A phenylalanine on a helix of ribosome-binding factor A marks the site studied here, and an 80-residue minibinder gathers side chains from its second and third helices around that ring. All structures and binding effects described are computed, and none has been measured.

The target sequence: MSSVKQKRLEGIIRKNISDIIQFEVKDADVGFVTITDVEVSNDHSYAKVYCTFLGKNARAQAGLRALNRAKGFIRSALSQRLSIRRTPELIFVIDETEEHGRHIDEIIRQIHKDDEPQTETAEDSESEE

The starting binder: SSEEIKQFLLNMLKNARKELPKMETIKELMKTYQKAFYEFGKAFKKYDDQLTDEQEDEIEKSYLQLRKETREHLQKLKNQ

Here is the predicted structure of the unmutated complex.
């Protein structure tokens, strides 16, 4: 699968997992989670799913444990939504890097058609405030 | 102020809750609330380092209530 098709698959997986969590996963211990990125392995055996949880580290770990308990349900629901022969195994990880969060913000900014010049340099991304 | 940020985030959830009875089809509900929850998550991530633990707990409680109501509304539409 070309890198364009892999990026497309990653986006489709991200959107569908977000929907499954919001509307179908019943475990309240998951809480609020944002899926910030999905990376599919080259052989499509695995999908690494980057998650950001609302709350402090202990709450985030509880949410991650709850997602892992629901992993089979989420993968099954994803499989029913996708027209692919083999749904990747899901690996949920907490997104602790500014890189993933910043990437998402840049995409959203471009979608909203802001005319601001695009910032490409890393120095803007590492400003902590 | 952090209290103003908390109120902004709570108001996003409150405004989404007010729109819920207006959702007349499953397709409309899913599309509208997929976008609403995504925008809420983006806003929260932008400001989360400026909130106290107590403010975050209050926001999460409000979100969980909205999620519950959204799922209940979805079930009502499925029963039509």
């Amino acid at each position: 699968m070309s890198s364009v098709k892999q990026k497309r698959l990653e986006g489709i997986i991200r959107k569908n997992i977000s929907d499954i969590i919001q509307f179908e996963v019943k475990d309240a211990d998951v809480g609020f989670v944002t899926i910030t990125d999905v990376e599919v392995s080259n052989d499509h055996s695995y999908a690494k799913v980057y998650c950001t949880f609302l709350g402090k580290n202990a709450r985030a770990q509880a949410g991650l444990r709850a997602l892992n308990r629901a992993k089979g349900f989420i993968r099954s629901a994803l499989s029913q939504r996708l027209s692919i022969r083999r749904t990747p195994e899901l690996i949920f990880v907490i997104d602790e890097t500014e890189e993933h969060g910043r990437h998402i913000d840049e995409i959203i900014r471009q979608i909203h058609k802001d005319d601001e010049p695009q910032t490409e340099t890393a120095e803007d991304s590492e400003s902590e405030e | 102020s952090s209290e103003e940020i908390k109120q902004f985030l709570l108001n996003m959830l409150k405004n989404a809750r007010k729109e819920l009875p207006k959702m007349e089809t499953i397709k409309e509900l899913m599309k509208t609330y997929q976008k609403a929850f995504y925008e809420f998550g983006k806003a929260f991530k932008k400001y989360d380092d400026q909130l106290t633990d107590e403010q975050e707990d209050e926001i999460e409680k409000s979100y969980l209530q909205l999620r519950k109501e959204t799922r209940e509304h979805l079930q009502k539409l499925k029963n039509q």

The ring is target F23, met by binder M30, T70, R71 and L74. Farther along, binder F40 and Y63 lie against target F32, and binder F44 against target L54. Each candidate is compared with its parent sequence, the best design so far.

## Leucine at 67

What does R67→L do in the binder's third helix? It is predicted to destabilize the complex. Arginine donates a hydrogen bond to the backbone of target G31, which leucine's side chain cannot do. That may be the cost, though the candidate has no reliable bound model to inspect.

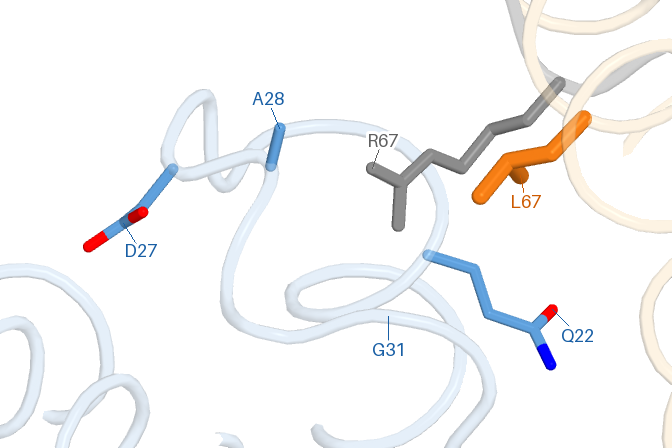
R67→L near target Q22 and G31, with the old side chain gray, the new one orange and target residues blue. Only one of the repeated predictions is pictured each time, with dashes for its possible hydrogen bonds; some don't hold up in repeat predictions, and the text doesn't count them.

## Proline at 60

How does E60→P fare? It comes out behind in the prediction. The glutamate rests against target L54 and forms a salt bridge with target R59. The candidate's placement is uncertain, but proline removes the charge and may distort the third helix.

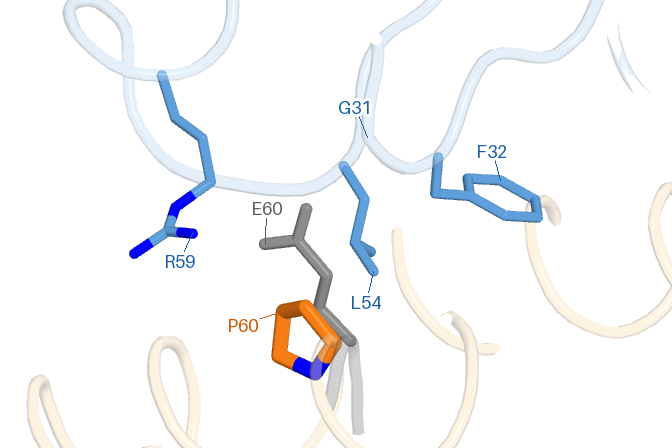
E60→P beside target F32, L54 and R59.

## Lysine at 60

And E60→K? This is also predicted to destabilize the complex, so E60 stays. No dependable structure emerges, but a positive side chain would plausibly repel target R59, the glutamate's partner.

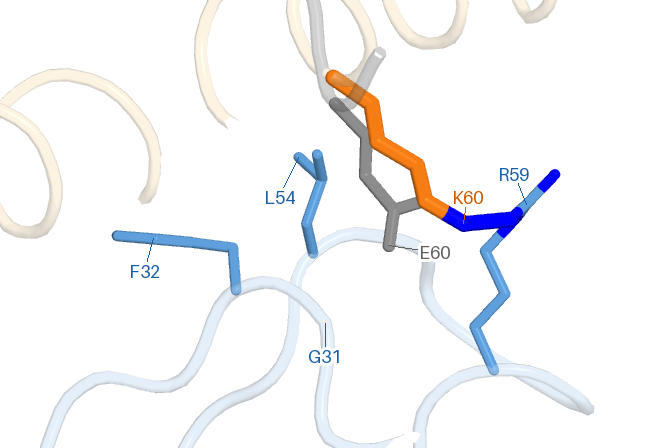
E60→K beside target F32, L54 and R59.

## Glutamate at 71

What follows from R71→E? The candidate falls behind in the prediction, with no trustworthy bound arrangement. Besides touching target F23, the arginine hydrogen-bonds to the backbone of target I21, Q22 and V25. Backbone carbonyls need donors, so glutamate is probably a poor match.

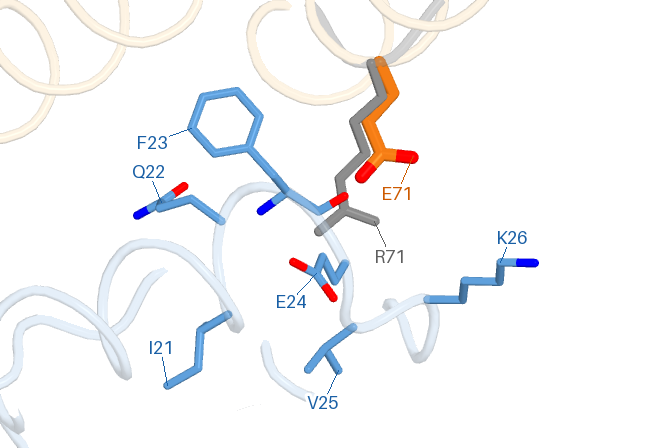
R71→E laid onto the parent's pose, beside target I21 through K26.

## Histidine at 37

In the second helix, what comes of F37→H? It is predicted to stabilize the complex greatly, and the candidate becomes the parent sequence. Phenylalanine leans on target Q22, whereas histidine lies against target F32 and hydrogen-bonds to the backbone of target V33. A polar ring seems to suit this strand.

The binder also shifts: its Y33 bonds to target Q22 and its K31 to the backbone of target D114, while its E60 leaves target L54.

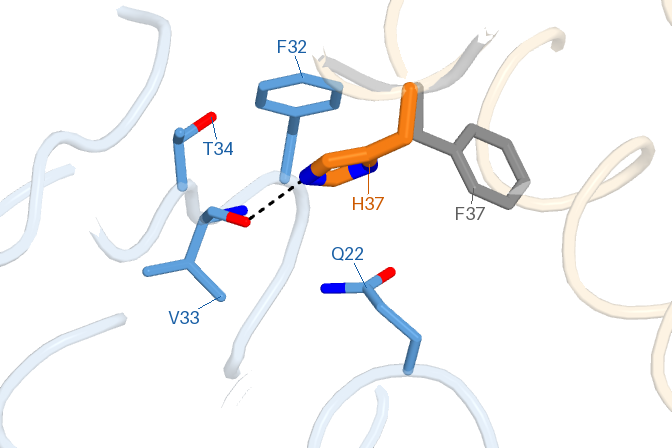
F37→H with target Q22, F32, V33 and T34, the old binder laid onto the new pose.

## Glutamine at 60

Where does E60→Q land? It comes out ahead in the prediction and is carried forward. Glutamine trades the salt bridge with target R59 for a hydrogen bond, fits against both R59 and target L54, and bonds to the L54 backbone. An uncharged side chain may settle more easily here.

As the binder moves, its K45 and D57 pair with target E98 and R59 respectively, while contacts with target R14, H112 and D114 lapse.

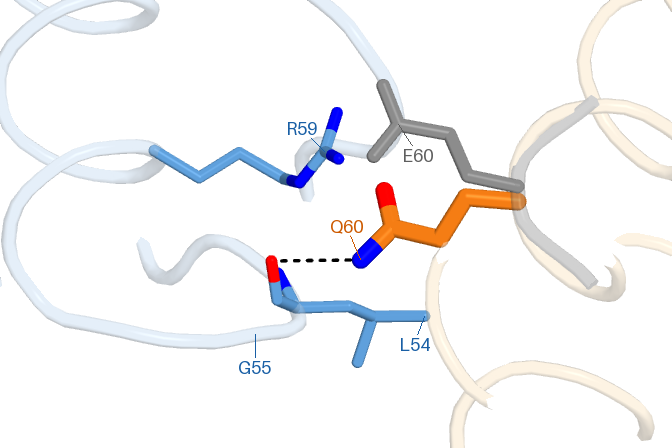
E60→Q with target L54, G55 and R59, the old binder laid onto the new pose.

## Phenylalanine at 37, isoleucine at 43

What if H37→F comes with A43→I? The pair is predicted to destabilize the complex sharply, and neither is kept. In a shifted binder, residue 37 exchanges target F32 and the V33 backbone bond for contact with target F23, and binder Y33 loses target Q22. Residue 43 has no lasting target contact in either form. The earlier single change at 37 points to phenylalanine as the cause, although isoleucine could contribute.

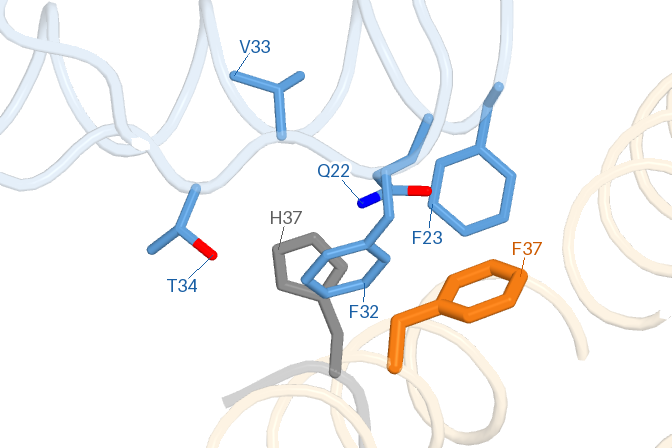
H37→F among target Q22, F23, F32, V33 and T34.

## Tyrosine at 34, threonine at 53

How do Q34→Y and D53→T perform together? They come out ahead in the prediction, and both enter the parent sequence. Tyrosine keeps glutamine's contacts with target D19 and F23, adds backbone hydrogen bonds to target S18 and D19, and covers target Q22. Threonine gives up a faint touch on target K56.

The binder repositions, bringing its H37 and Y38 to target T34 and its K31 to target D115, while its K45 parts from target E98. The contacts suggest tyrosine matters more, but this candidate alone cannot separate the changes.

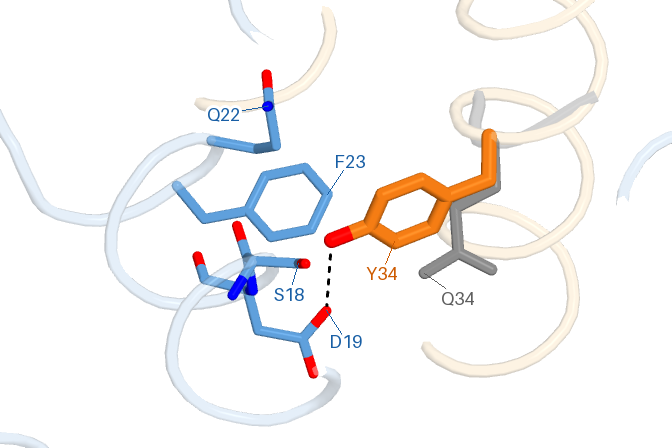
Q34→Y with target S18, D19, Q22 and F23, the old binder laid onto the new pose.

## Leucine at 60

What is the effect of Q60→L? The prediction is about level, and Q60 stays. Leucine loses the bond to the backbone of target L54 but still lies along target R59. Uncharged contact with that arginine may count for more than the hydrogen bond.

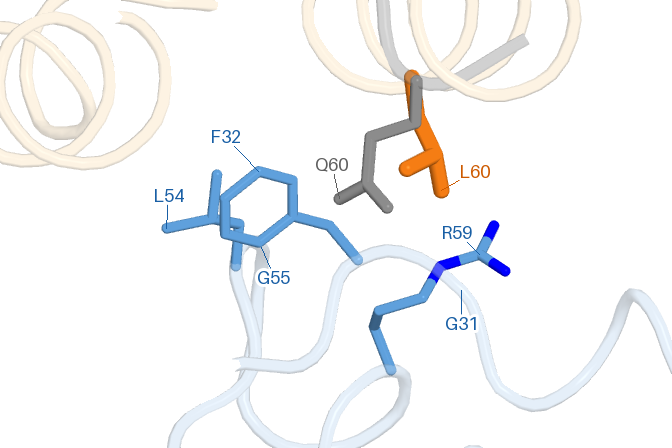
Q60→L near target L54, G55 and R59.

## Aspartate at 28

How does the complex respond to E28→D? Its predicted stability hardly moves, so the parent stands. Neither acid holds a contact with the target from this second-helix position, and a new touch between binder K45 and target L54 brings no evident benefit.

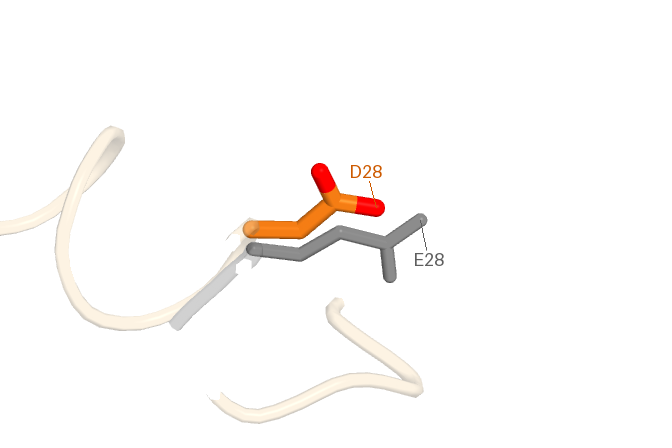
E28→D, with no target residue close enough to draw.

## Lysine at 37, aspartate at 38

What happens with H37→K and Y38→D? The candidate roughly ties in the prediction and is set aside. Lysine preserves histidine's contacts with target F32, V33 and T34 and adds Q22, consistent with a need for a donor here.

Aspartate abandons tyrosine's contacts with target T34, I107, I108 and I111, and salt bridges to target K56, D105 and D115 disappear elsewhere. The contacts do not explain why so much loss costs so little, and the two changes may offset each other.

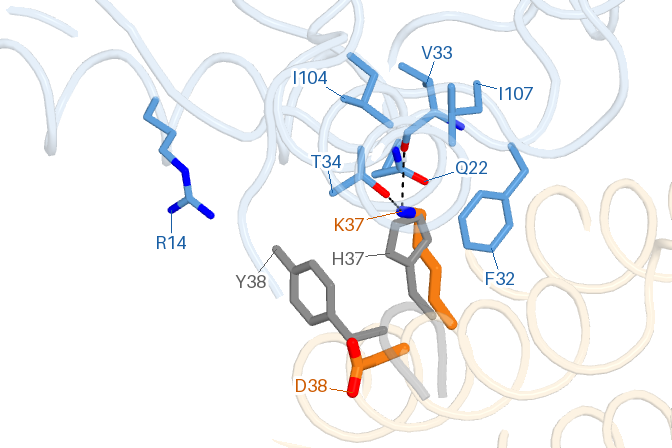
H37→K and Y38→D near target Q22, F32, V33, T34 and I107.

## Glutamate at 67

Where does R67→E leave the design? Far behind in the prediction, so arginine stays. In this parent it hydrogen-bonds to target Q22 and the backbone of target G31, whereas glutamate only grazes Q22. Binder R71 also loses its backbone bonds to target I21 and V25. Together with the leucine result, this suggests that position 67 needs a long donor.

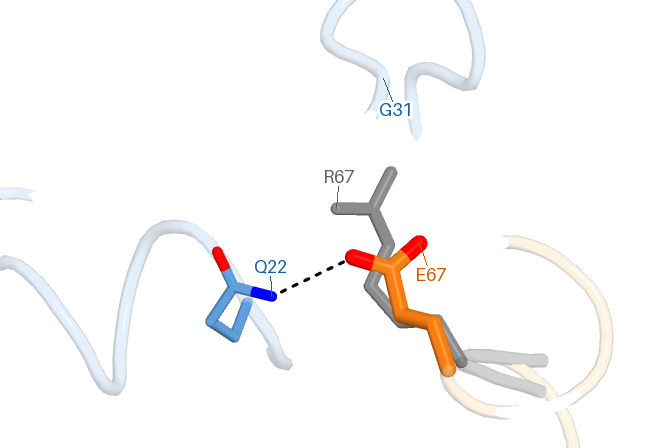
R67→E beside target Q22 and G31.

## Aspartate at 53

What does T53→D do? It leaves predicted stability about the same, despite forming a salt bridge with target K56 that threonine lacks. T53 stays. Because this undoes half of the earlier paired change at no clear cost, that gain can be assigned to Q34→Y.

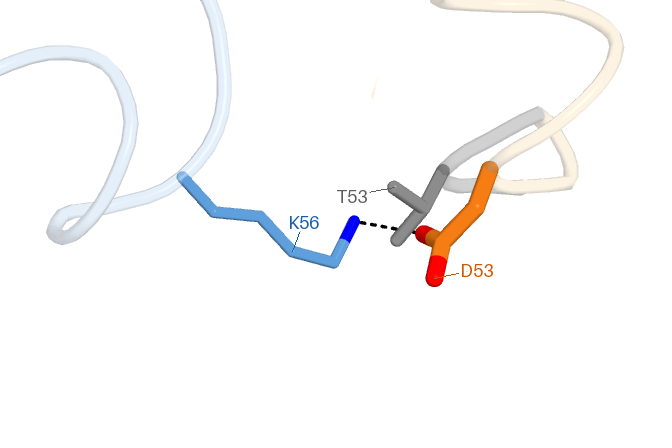
T53→D beside target K56.

## Glutamine at 56

And E56→Q, a turn along the third helix? It draws about even in the prediction and is not kept. The salt bridge to target K56 gives way to a light brush with target G55, and binder Q60 loses its backbone bond to target L54 as binder K45 reaches that residue. Competition from water may make this charge pair worth little.

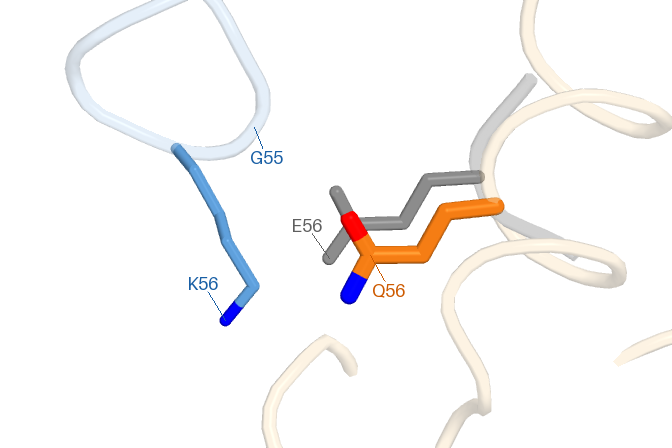
E56→Q beside target G55 and K56.

## Phenylalanine at 38

How does Y38→F compare? The prediction barely distinguishes them, and tyrosine remains. Phenylalanine covers the same target T34, I107, I108 and I111 and adds I104, while binder K42 loses its salt bridge with target D105. The hydroxyl appears dispensable on this largely nonpolar patch.

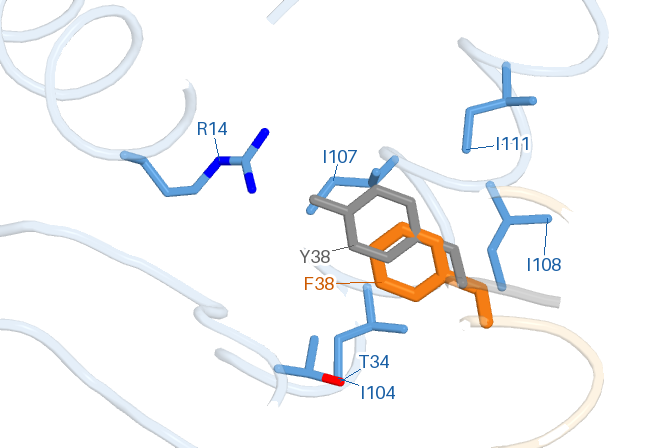
Y38→F among target T34, I104, I107, I108 and I111.

## Glutamate at 53

What comes of T53→E? Predicted stability is essentially unchanged, and the parent is retained. Neither side chain makes a sustained target contact, so the added charge finds no steady partner.

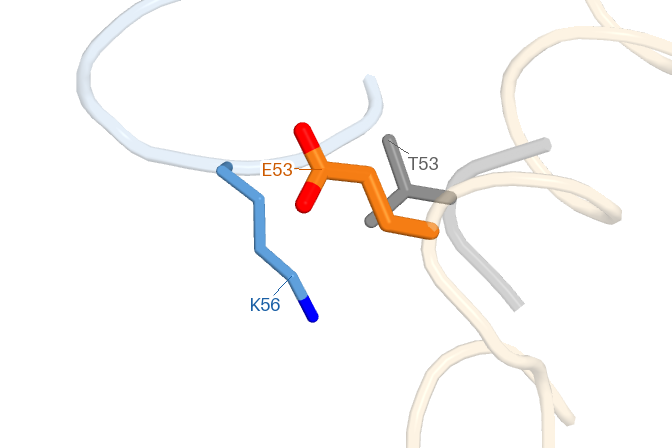
T53→E near target K56.

## What the target asks of a binder

The best design carries Q34→Y, F37→H, D53→T and E60→Q. It comes out far ahead of the start in the prediction, with a confidently modelled interface.

Its sequence: SSEEIKQFLLNMLKNARKELPKMETIKELMKTYYKAHYEFGKAFKKYDDQLTTEQEDEIQKSYLQLRKETREHLQKLKNQ

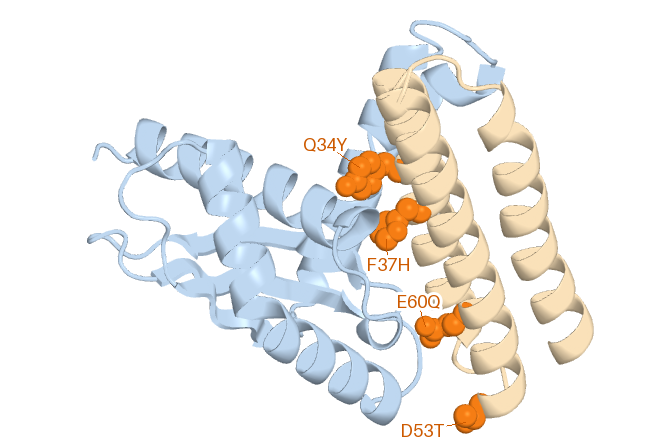
The final complex, with the target pale blue, the binder pale orange and side chains that differ from the start as orange spheres.

The predictions favor a binder that hydrogen-bonds to the target's backbone while surrounding target F23 and F32. On the binder, that means arginines at 67 and 71, tyrosine at 34, and a donor at 37, either histidine or possibly lysine. Position 60 does best uncharged, as glutamine or leucine. Binder M30, F40, F44, Y63 and L74 supply nonpolar contact in the model, though no candidate tests them.

The predictions disfavor glutamate at binder 67 or 71, leucine at 67, proline or lysine at 60, and phenylalanine at 37. They are largely indifferent to the changes tried at 28, 38, 53 and 56, and give little reward for salt bridges to target K56.